# Shaping a Minibinder for Ribosomal Protein S7

Our target is ribosomal protein S7 from Mesostigma viride.

Target sequence: MFLHGKKSRGYRFLQEALILLFLFGYVRSSSGPATKKIESKLLHVALRNVQPILEVRKVRVAGKTFLVPSYVSKKRSFRLAIQWILEAAKLSLKNQKKRILKSKFQHSIAIEIALALQKKGGPRKKREKLHQLADANRSFHHYRWWN

Starting binder sequence: HRELRRLQRKDARLYRRFQKNMRRLRRLLRQLRRARGQRRRRRIIIRRIFRTIRRIVRLVWKLLWVNHQIFNIEEAQ

Predicted complex (target, then binder):
């Protein structure tokens, strides 16, 4: 563990905080509560198209590790959907050189929301891969010790 | 009905706290600019800035989740 890792961690925290604030500003007026109803509604529809229903958890049984399918809670699936959209928006800007302005970030987020509304884009593909993985491991469902 | 009004009140509370912390962050950033050459004072202000940003991030996640819950109830009606 190096002290330099703490500085890198601080920069990453600030970057992630800024990206989250850009999304929040996109769907919300800075002067009021959740009053931008159309943009907010479109986001929440897009999020439902991206939210995973199933994931896998690693379980050790007799020294062997199994991937056990489980349902994703509503709150966790919501958080995952947002994180995936923000990652995709960030990746899109990385491909466009380093002219990163707040308007370009908001544009990238809008594109990712539009793709998610059509059940397309990276976040939707991640959802589909998780479901495929859970389905491939459905025979291990009886190792679920939680819920 | 009751659940929707509860969530709307929670949203208003959280948004006011968000606004308060954003004002605090702006004030701290101005203080940091005025403390040039004051190494010890800048370190203290930077710690306060990070603490305030962590608070803001938590509030934004809560606001996004509350708004998702409101959306789900309103769509079911």
């Amino acid at each position: 563990m190096f002290l330099h890792g703490k500085k890198s961690r601080g920069y990453r925290f600030l970057q992630e905080a800024l990206i989250l604030l850009f999304l929040f500003g996109y769907v919300r007026s800075s002067s009021g509560p959740a009053t931008k109803k159309i943009e907010s509604k479109l986001l929440h529809v897009a999020l439902r198209n991206v939210q995973p229903i199933l994931e896998v958890r690693k379980v050790r049984v007799a020294g062997k590790t199994f991937l056990v399918p489980s349902y994703v809670s509503k709150k966790r699936s919501f958080r995952l959907a947002i994180q995936w959209i923000l990652e995709a928006a960030k990746l899109s800007l990385k491909n466009q050189k380093k002219r990163i302005l707040k308007s370009k970030f908001q544009h990238s987020i809008a594109i990712e929301i539009a793709l998610a509304l059509q059940k397309k884009g990276g976040p939707r593909k991640k959802r589909e891969k998780l479901h495929q993985l859970a389905d491939a491991n459905r025979s291990f469902h009886h190792y679920r010790w939680w819920n | 009905h009751r659940e929707l009004r509860r969530l709307q009140r929670k949203d208003a509370r959280l948004y006011r706290r968000f606004q308060k912390n954003m004002r605090r962050l702006r004030r701290l950033l101005r203080q940091l600019r005025r403390a040039r050459g004051q190494r010890r004072r800048r370190r203290i202000i930077i710690r306060r800035i990070f603490r305030t940003i962590r608070r803001i991030v938590r509030l934004v996640w809560k606001l996004l989740w509350v708004n998702h819950q409101i959306f789900n109830i309103e769509e079911a009606q």

Nothing here has been measured: every structure and every effect on binding is a model's prediction.

## Around the target's F24

We begin with two binder substitutions, Y to E at position 15 in the first helix and V to W at position 60 in the second. Y15 rests against the target's F24 and R28, and V60 against its L20 and F24. This mutant is predicted to be severely damaging. E15 finds no steady partner, W60 meets the target's L21 instead, and binder F50 loses target F13. Removing one ring while crowding in another probably disturbs the fit.

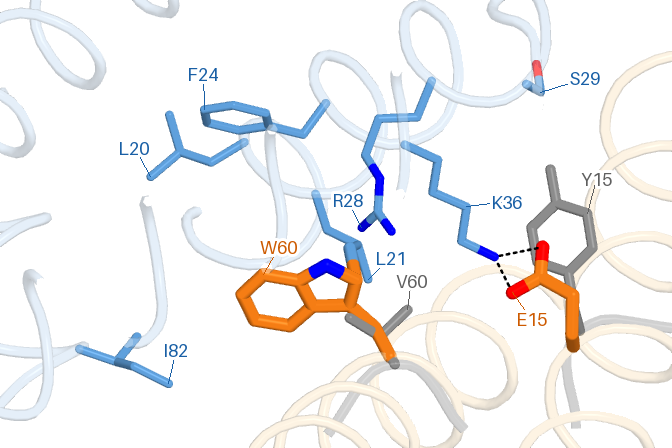
Y to E at position 15 and V to W at position 60 near target L20, L21, F24 and R28, with old side chains gray, new ones orange and target residues blue. Only one of the repeated predictions is pictured each time, with dashes for its possible hydrogen bonds; the text follows the consensus of the predictions, so the two can differ.

Now take R to K at position 16 and F to Y at position 18. R16 has no lasting contact, while F18 touches the target's L21 and F24. The pair is predicted to be neutral, and we leave it behind. K16 stays unengaged, and Y18 gives up L21 but holds F24, so keeping the ring may be enough.

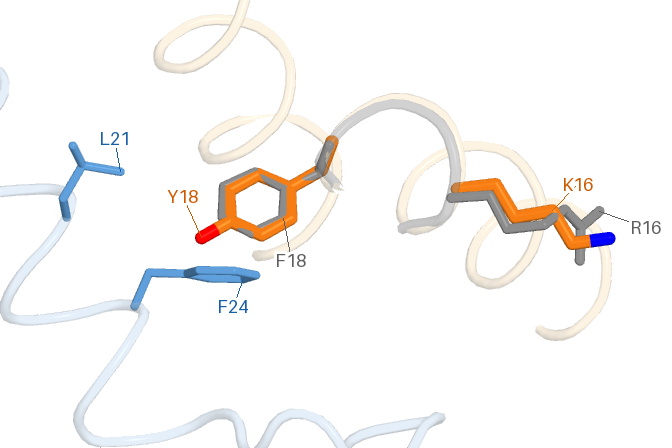
R to K at position 16 and F to Y at position 18, with target L21 and F24.

Next come V to N at position 60 and L to V at position 63. Both original residues lean on the target's F24, and V60 also on L20. The mutant scores below the working design, which is still our starting sequence. Both replacements keep those partners, although binder L64 slips off F24. A polar amide and a shortened side chain presumably cover this greasy surface less well.

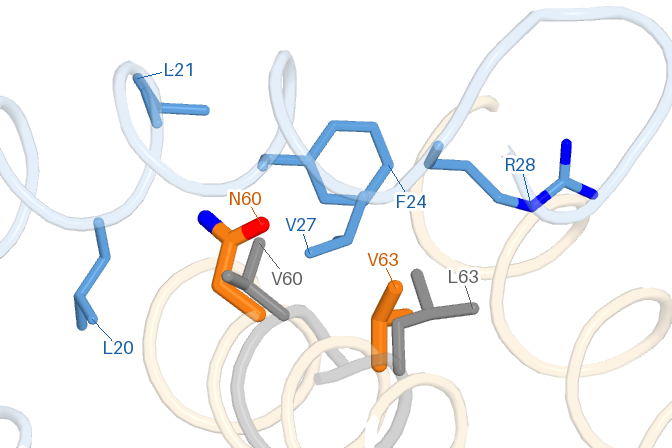
V to N at position 60 and L to V at position 63, beside target L20 and F24.

Consider F to T at position 18, removing the ring that meets target L21 and F24, together with V to L at position 57, which sits against target A17. The calculation disfavors this combination. L57 reaches F13 and L20 as well as A17, but T18 makes no steady contact, and binder L64 trades F24 for L23 and V27. The added reach apparently cannot make up for thinner coverage of F24.

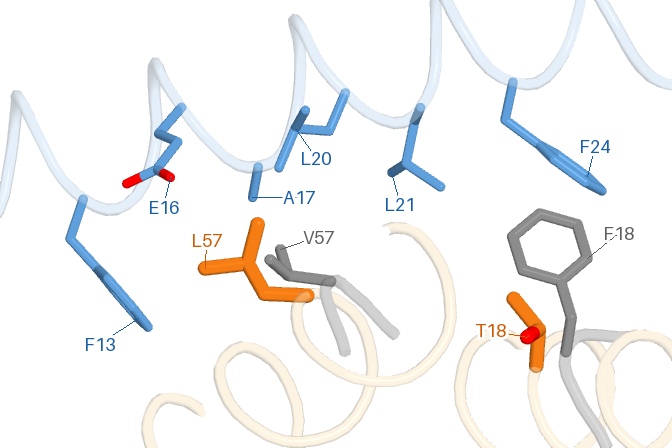
F to T at position 18 and V to L at position 57, among target F13, A17, L20, L21 and F24.

## The second helix, from target F13 to I82

Here we change neighbors: V to Y at position 60 and W to H at position 61. V60 lies on the target's L20 and F24, while W61 spans its L20, R79, I82 and Q83. The mutant underperforms badly in silico, and the model cannot place it with confidence. With no contacts to trust, we can only suspect crowding at 60 or lost nonpolar surface at 61.

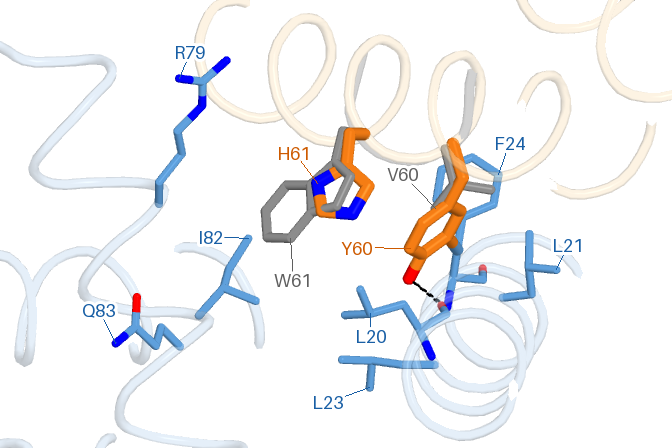
V to Y at position 60 and W to H at position 61, with target L20, F24, R79, I82 and Q83.

Our next mutant has F to L at position 50, where the ring covers target F13 and L14, and V to A at position 60, over target L20 and F24. It is predicted to be strongly deleterious. L50 only grazes F13, and A60 hardly reaches L20. Both remain hydrophobic, so the likely trouble is that they are too small to fill the space.

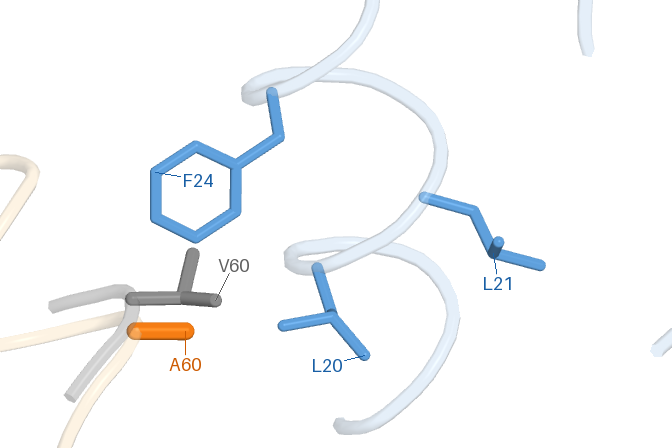
V to A at position 60, facing target L20, L21 and F24.

## Charged and polar partners, and the packing between them

Binder D11 forms a salt bridge with the target's R28, and binder E75 forms another with its R48. We substitute D to F at position 11 and E to R at position 75. The result scores far below the working design. F11 settles against F24, while R75 brings a positive charge close to R48. Both bridges are gone, and repulsion probably adds to the cost.

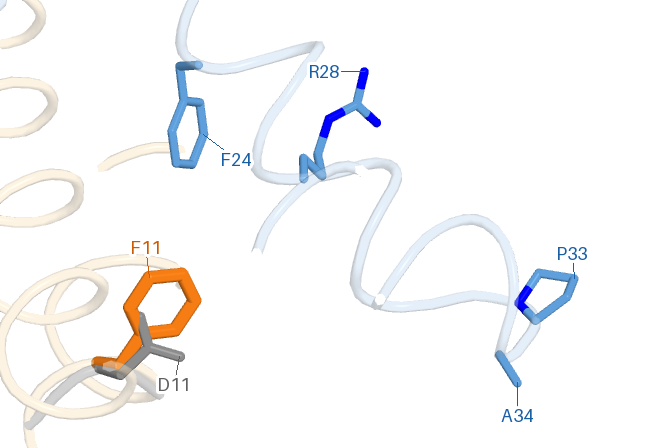
D to F at position 11, near target F24 and R28.

Now we try F to Y at position 50 and L to K at position 64. F50 contacts the target's F13 and L14, and L64 nestles among its F24, F78 and I82. The calculation strongly disfavors this mutant and offers no reliable binding arrangement. Burying a lysine among nonpolar residues is a plausible cause, though the new hydroxyl at 50 may contribute.

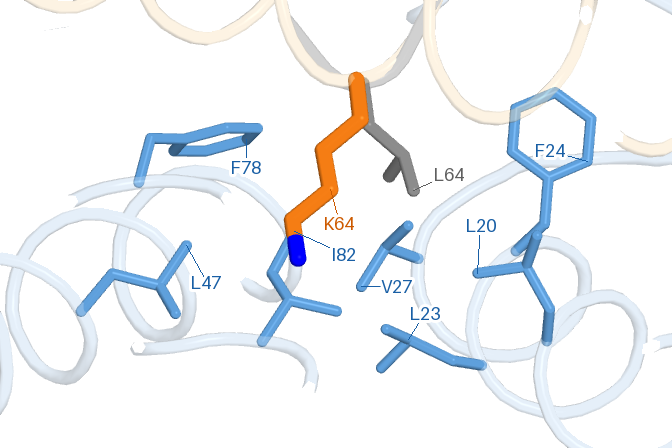
L to K at position 64, overlaid on the earlier design's pose, with target F24, F78 and I82.

Then comes D to G at position 11, the partner of target R28, with H to W at position 68. H68 hydrogen-bonds to the target's H44 and lies against H44 and F78. The predicted damage is large. G11 loses the salt bridge, and W68 touches H44, R48, Q51 and F78 without making the hydrogen bond. Broader contact seems a poor exchange for these specific polar pairings.

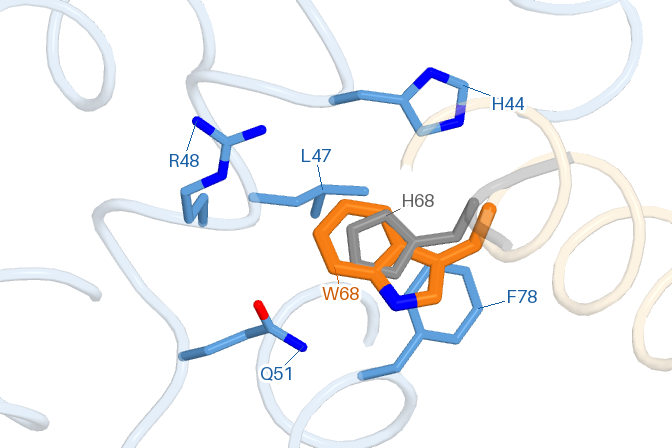
H to W at position 68, with target H44, R48, Q51 and F78.

## Rings along the interface

We turn to Y to F at position 15, against target F24 and R28, and W to Y at position 61, against target L20, R79, I82 and Q83. This mutant outperforms the start in silico and becomes the working design. F15 keeps both partners, and Y61 keeps all but Q83. Binder V57 gains L20 and binder N67 gains V27, while binder F71 loses V45. Slightly smaller rings may let the helices settle more closely, but we cannot divide the credit.

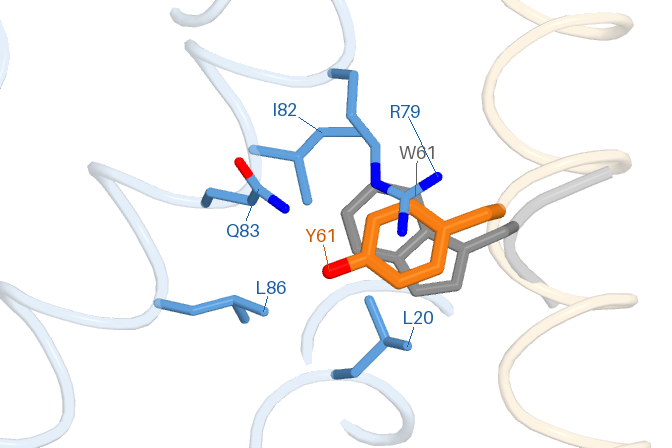
W to Y at position 61, beside target L20, R79, I82 and Q83.

On this new background, we make V to A at position 60 and F to L at position 71. V60 touches the target's L20 and F24, and F71 its K41, H44 and R48. The pair is predicted to be highly deleterious. The binder shifts, with A60 meeting L21 and L71 retaining only H44. New hydrogen bonds from binder N72 and E75 to H44 apparently do not repay the lost packing.

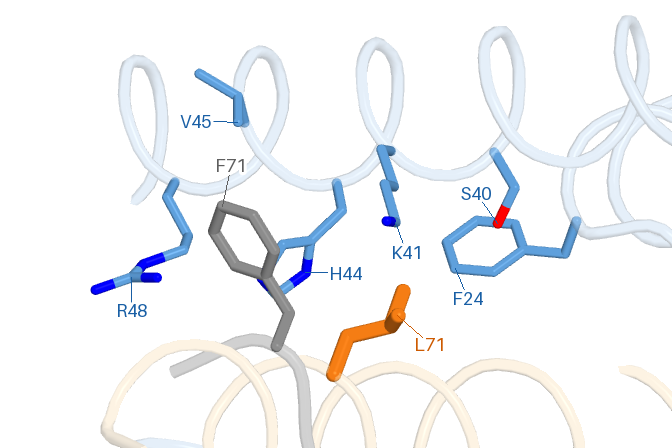
F to L at position 71, with target K41, H44 and R48.

Next is F to Y at position 15, restoring the original ring beside target F24 and R28, plus H to V at position 68. H68 currently hydrogen-bonds to target H44 and Q51 and contacts F78. The mutant falls far below the working design in the calculation, with no trustworthy placement. Since tyrosine at 15 supported an interface at the start, suspicion falls mainly on valine, whose side chain cannot hydrogen-bond.

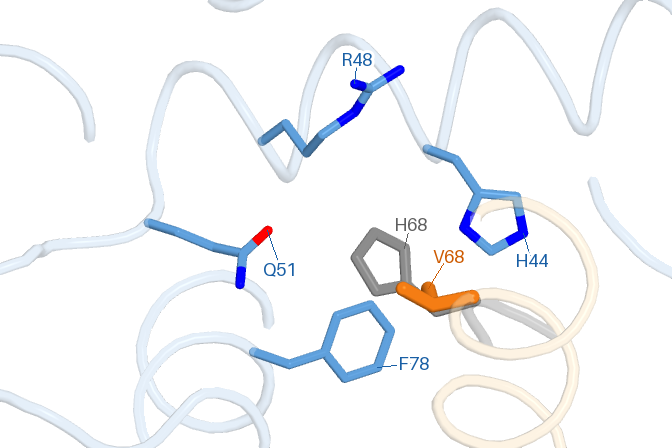
H to V at position 68, overlaid on the earlier design's pose, with target H44, Q51 and F78.

## Binder positions 63 and 75

Two lysines enter here: R to K at position 39, which has no steady target contact, and L to K at position 63, which rests on target F24. The mutant is heavily disfavored by the calculation. K39 remains unengaged, while K63 moves to V27 and hydrogen-bonds to S30. The binder shifts, D11 loses its bridge to R28, and F15 leaves F24 and R28. A charged side chain probably suits the F24 surface poorly.

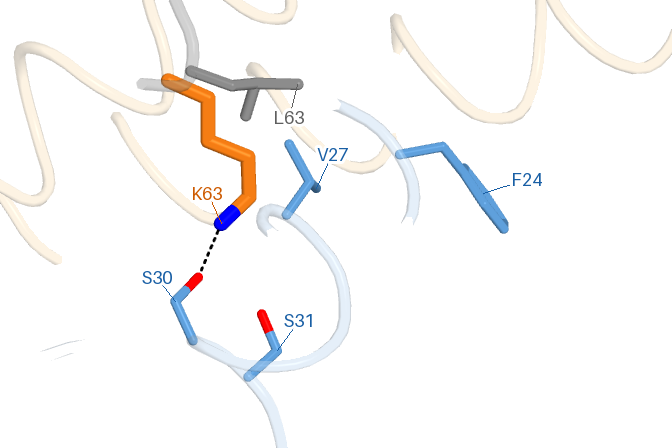
L to K at position 63, near target F24, V27 and S30.

We follow with L to P at position 63 and E to S at position 75, replacing a contact with target F24 and the bridge to target R48. This is predicted to be very damaging, and the model finds no convincing way to seat the binder. Proline tends to disrupt helices, and serine has no charge to offer R48, so either could be responsible.

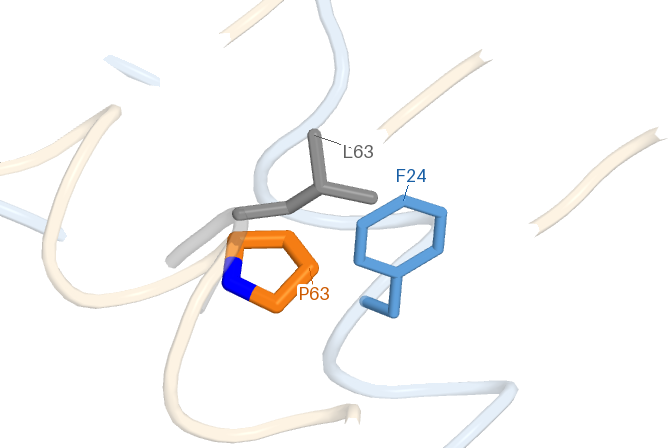
L to P at position 63, next to target F24.

Now take R to K at position 54, which lies along target F13, and E to K at position 75, opposite target R48. The mutant underperforms the working design in silico. K54 preserves the F13 contact, but the binder's new K75 puts like charges together at R48. That reversal is the likelier cause, consistent with the earlier arginine there.

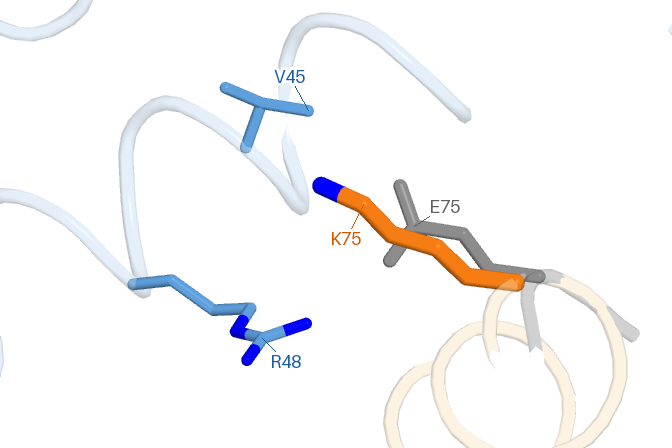
E to K at position 75, with target V45 and R48.

## Between the target's F24 and H44

Here we pair F to Y at position 18 with N to S at position 67. F18 touches the target's L21 and F24, and N67 its V27. The combination is predicted to be advantageous, and we carry both forward. Y18 holds F24 alone, and S67 hydrogen-bonds to target H44. Binder F71 regains V45 but loses R48, and binder H68 loses its bond to Q51. Because Y18 appeared in a neutral pair earlier, the serine's new bond is an appealing explanation, though no mutant isolates it.

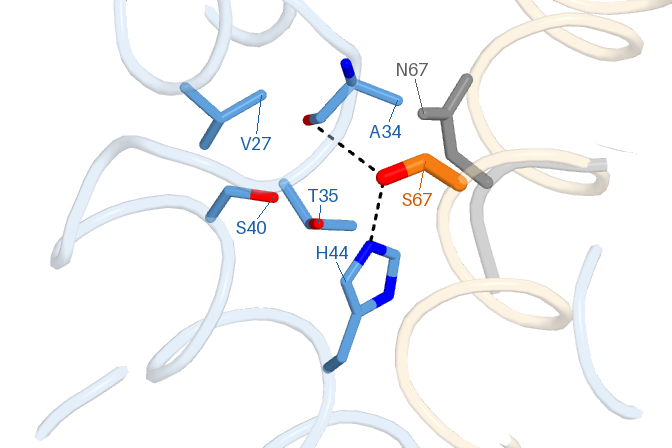
N to S at position 67, among target V27, S40 and H44.

We then make D to V at position 11, the salt-bridge partner of target R28, and L to I at position 63, on target F24. This mutant scores well below the working design, a large drop. Neither new residue keeps a steady contact, the binder shifts, and its V60 comes off F24. The missing charge may matter, and isoleucine's branching may also keep it from reaching where leucine does.

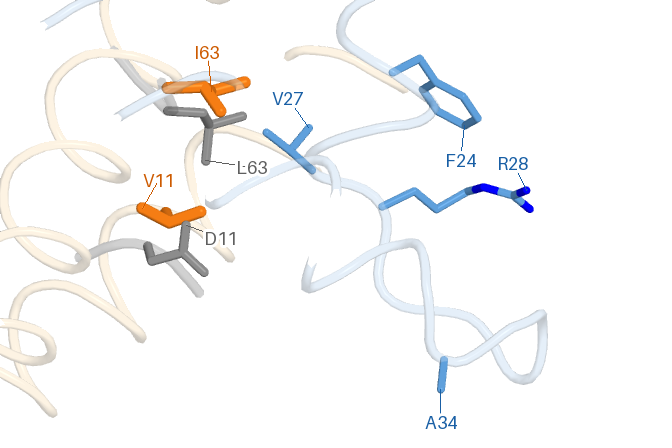
D to V at position 11 and L to I at position 63, with target F24 and R28.

## What this target wants

The best design carries Y to F at position 15, F to Y at position 18, W to Y at position 61 and N to S at position 67. It scores far above the start, and its interface is predicted with confidence.

Its sequence: HRELRRLQRKDARLFRRYQKNMRRLRRLLRQLRRARGQRRRRRIIIRRIFRTIRRIVRLVYKLLWVSHQIFNIEEAQ

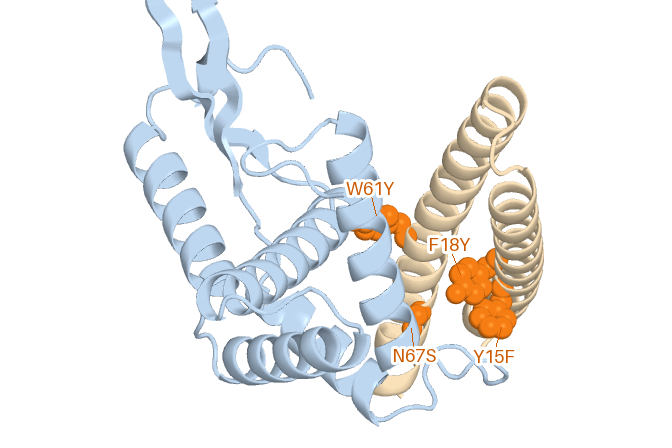
The whole final complex, with the target pale blue, the binder pale orange and side chains that differ from the start as orange spheres.

Since substitutions always come in pairs, each preference is an inference. The predictions favor a closely fitted hydrophobic center, with binder rings at 15 and 18, valine at 60 and leucines at 63 and 64 surrounding the target's F24. Binder F50 covers target F13 and L14, Y61 meets L20, R79 and I82, and F71 lies along K41, H44 and V45. Binder I53, V57 and W65 add modelled packing, though only position 57 is varied.

Around that center, the predictions favor acids at binder positions 11 and 75 to pair with target R28 and R48, and serine at 67 and histidine at 68 to hydrogen-bond with target H44. They disfavor mutants that remove those acids, put a positive charge opposite R48, enlarge or shrink position 60, strip away the contacting rings, or bring lysine or proline into the hydrophobic face.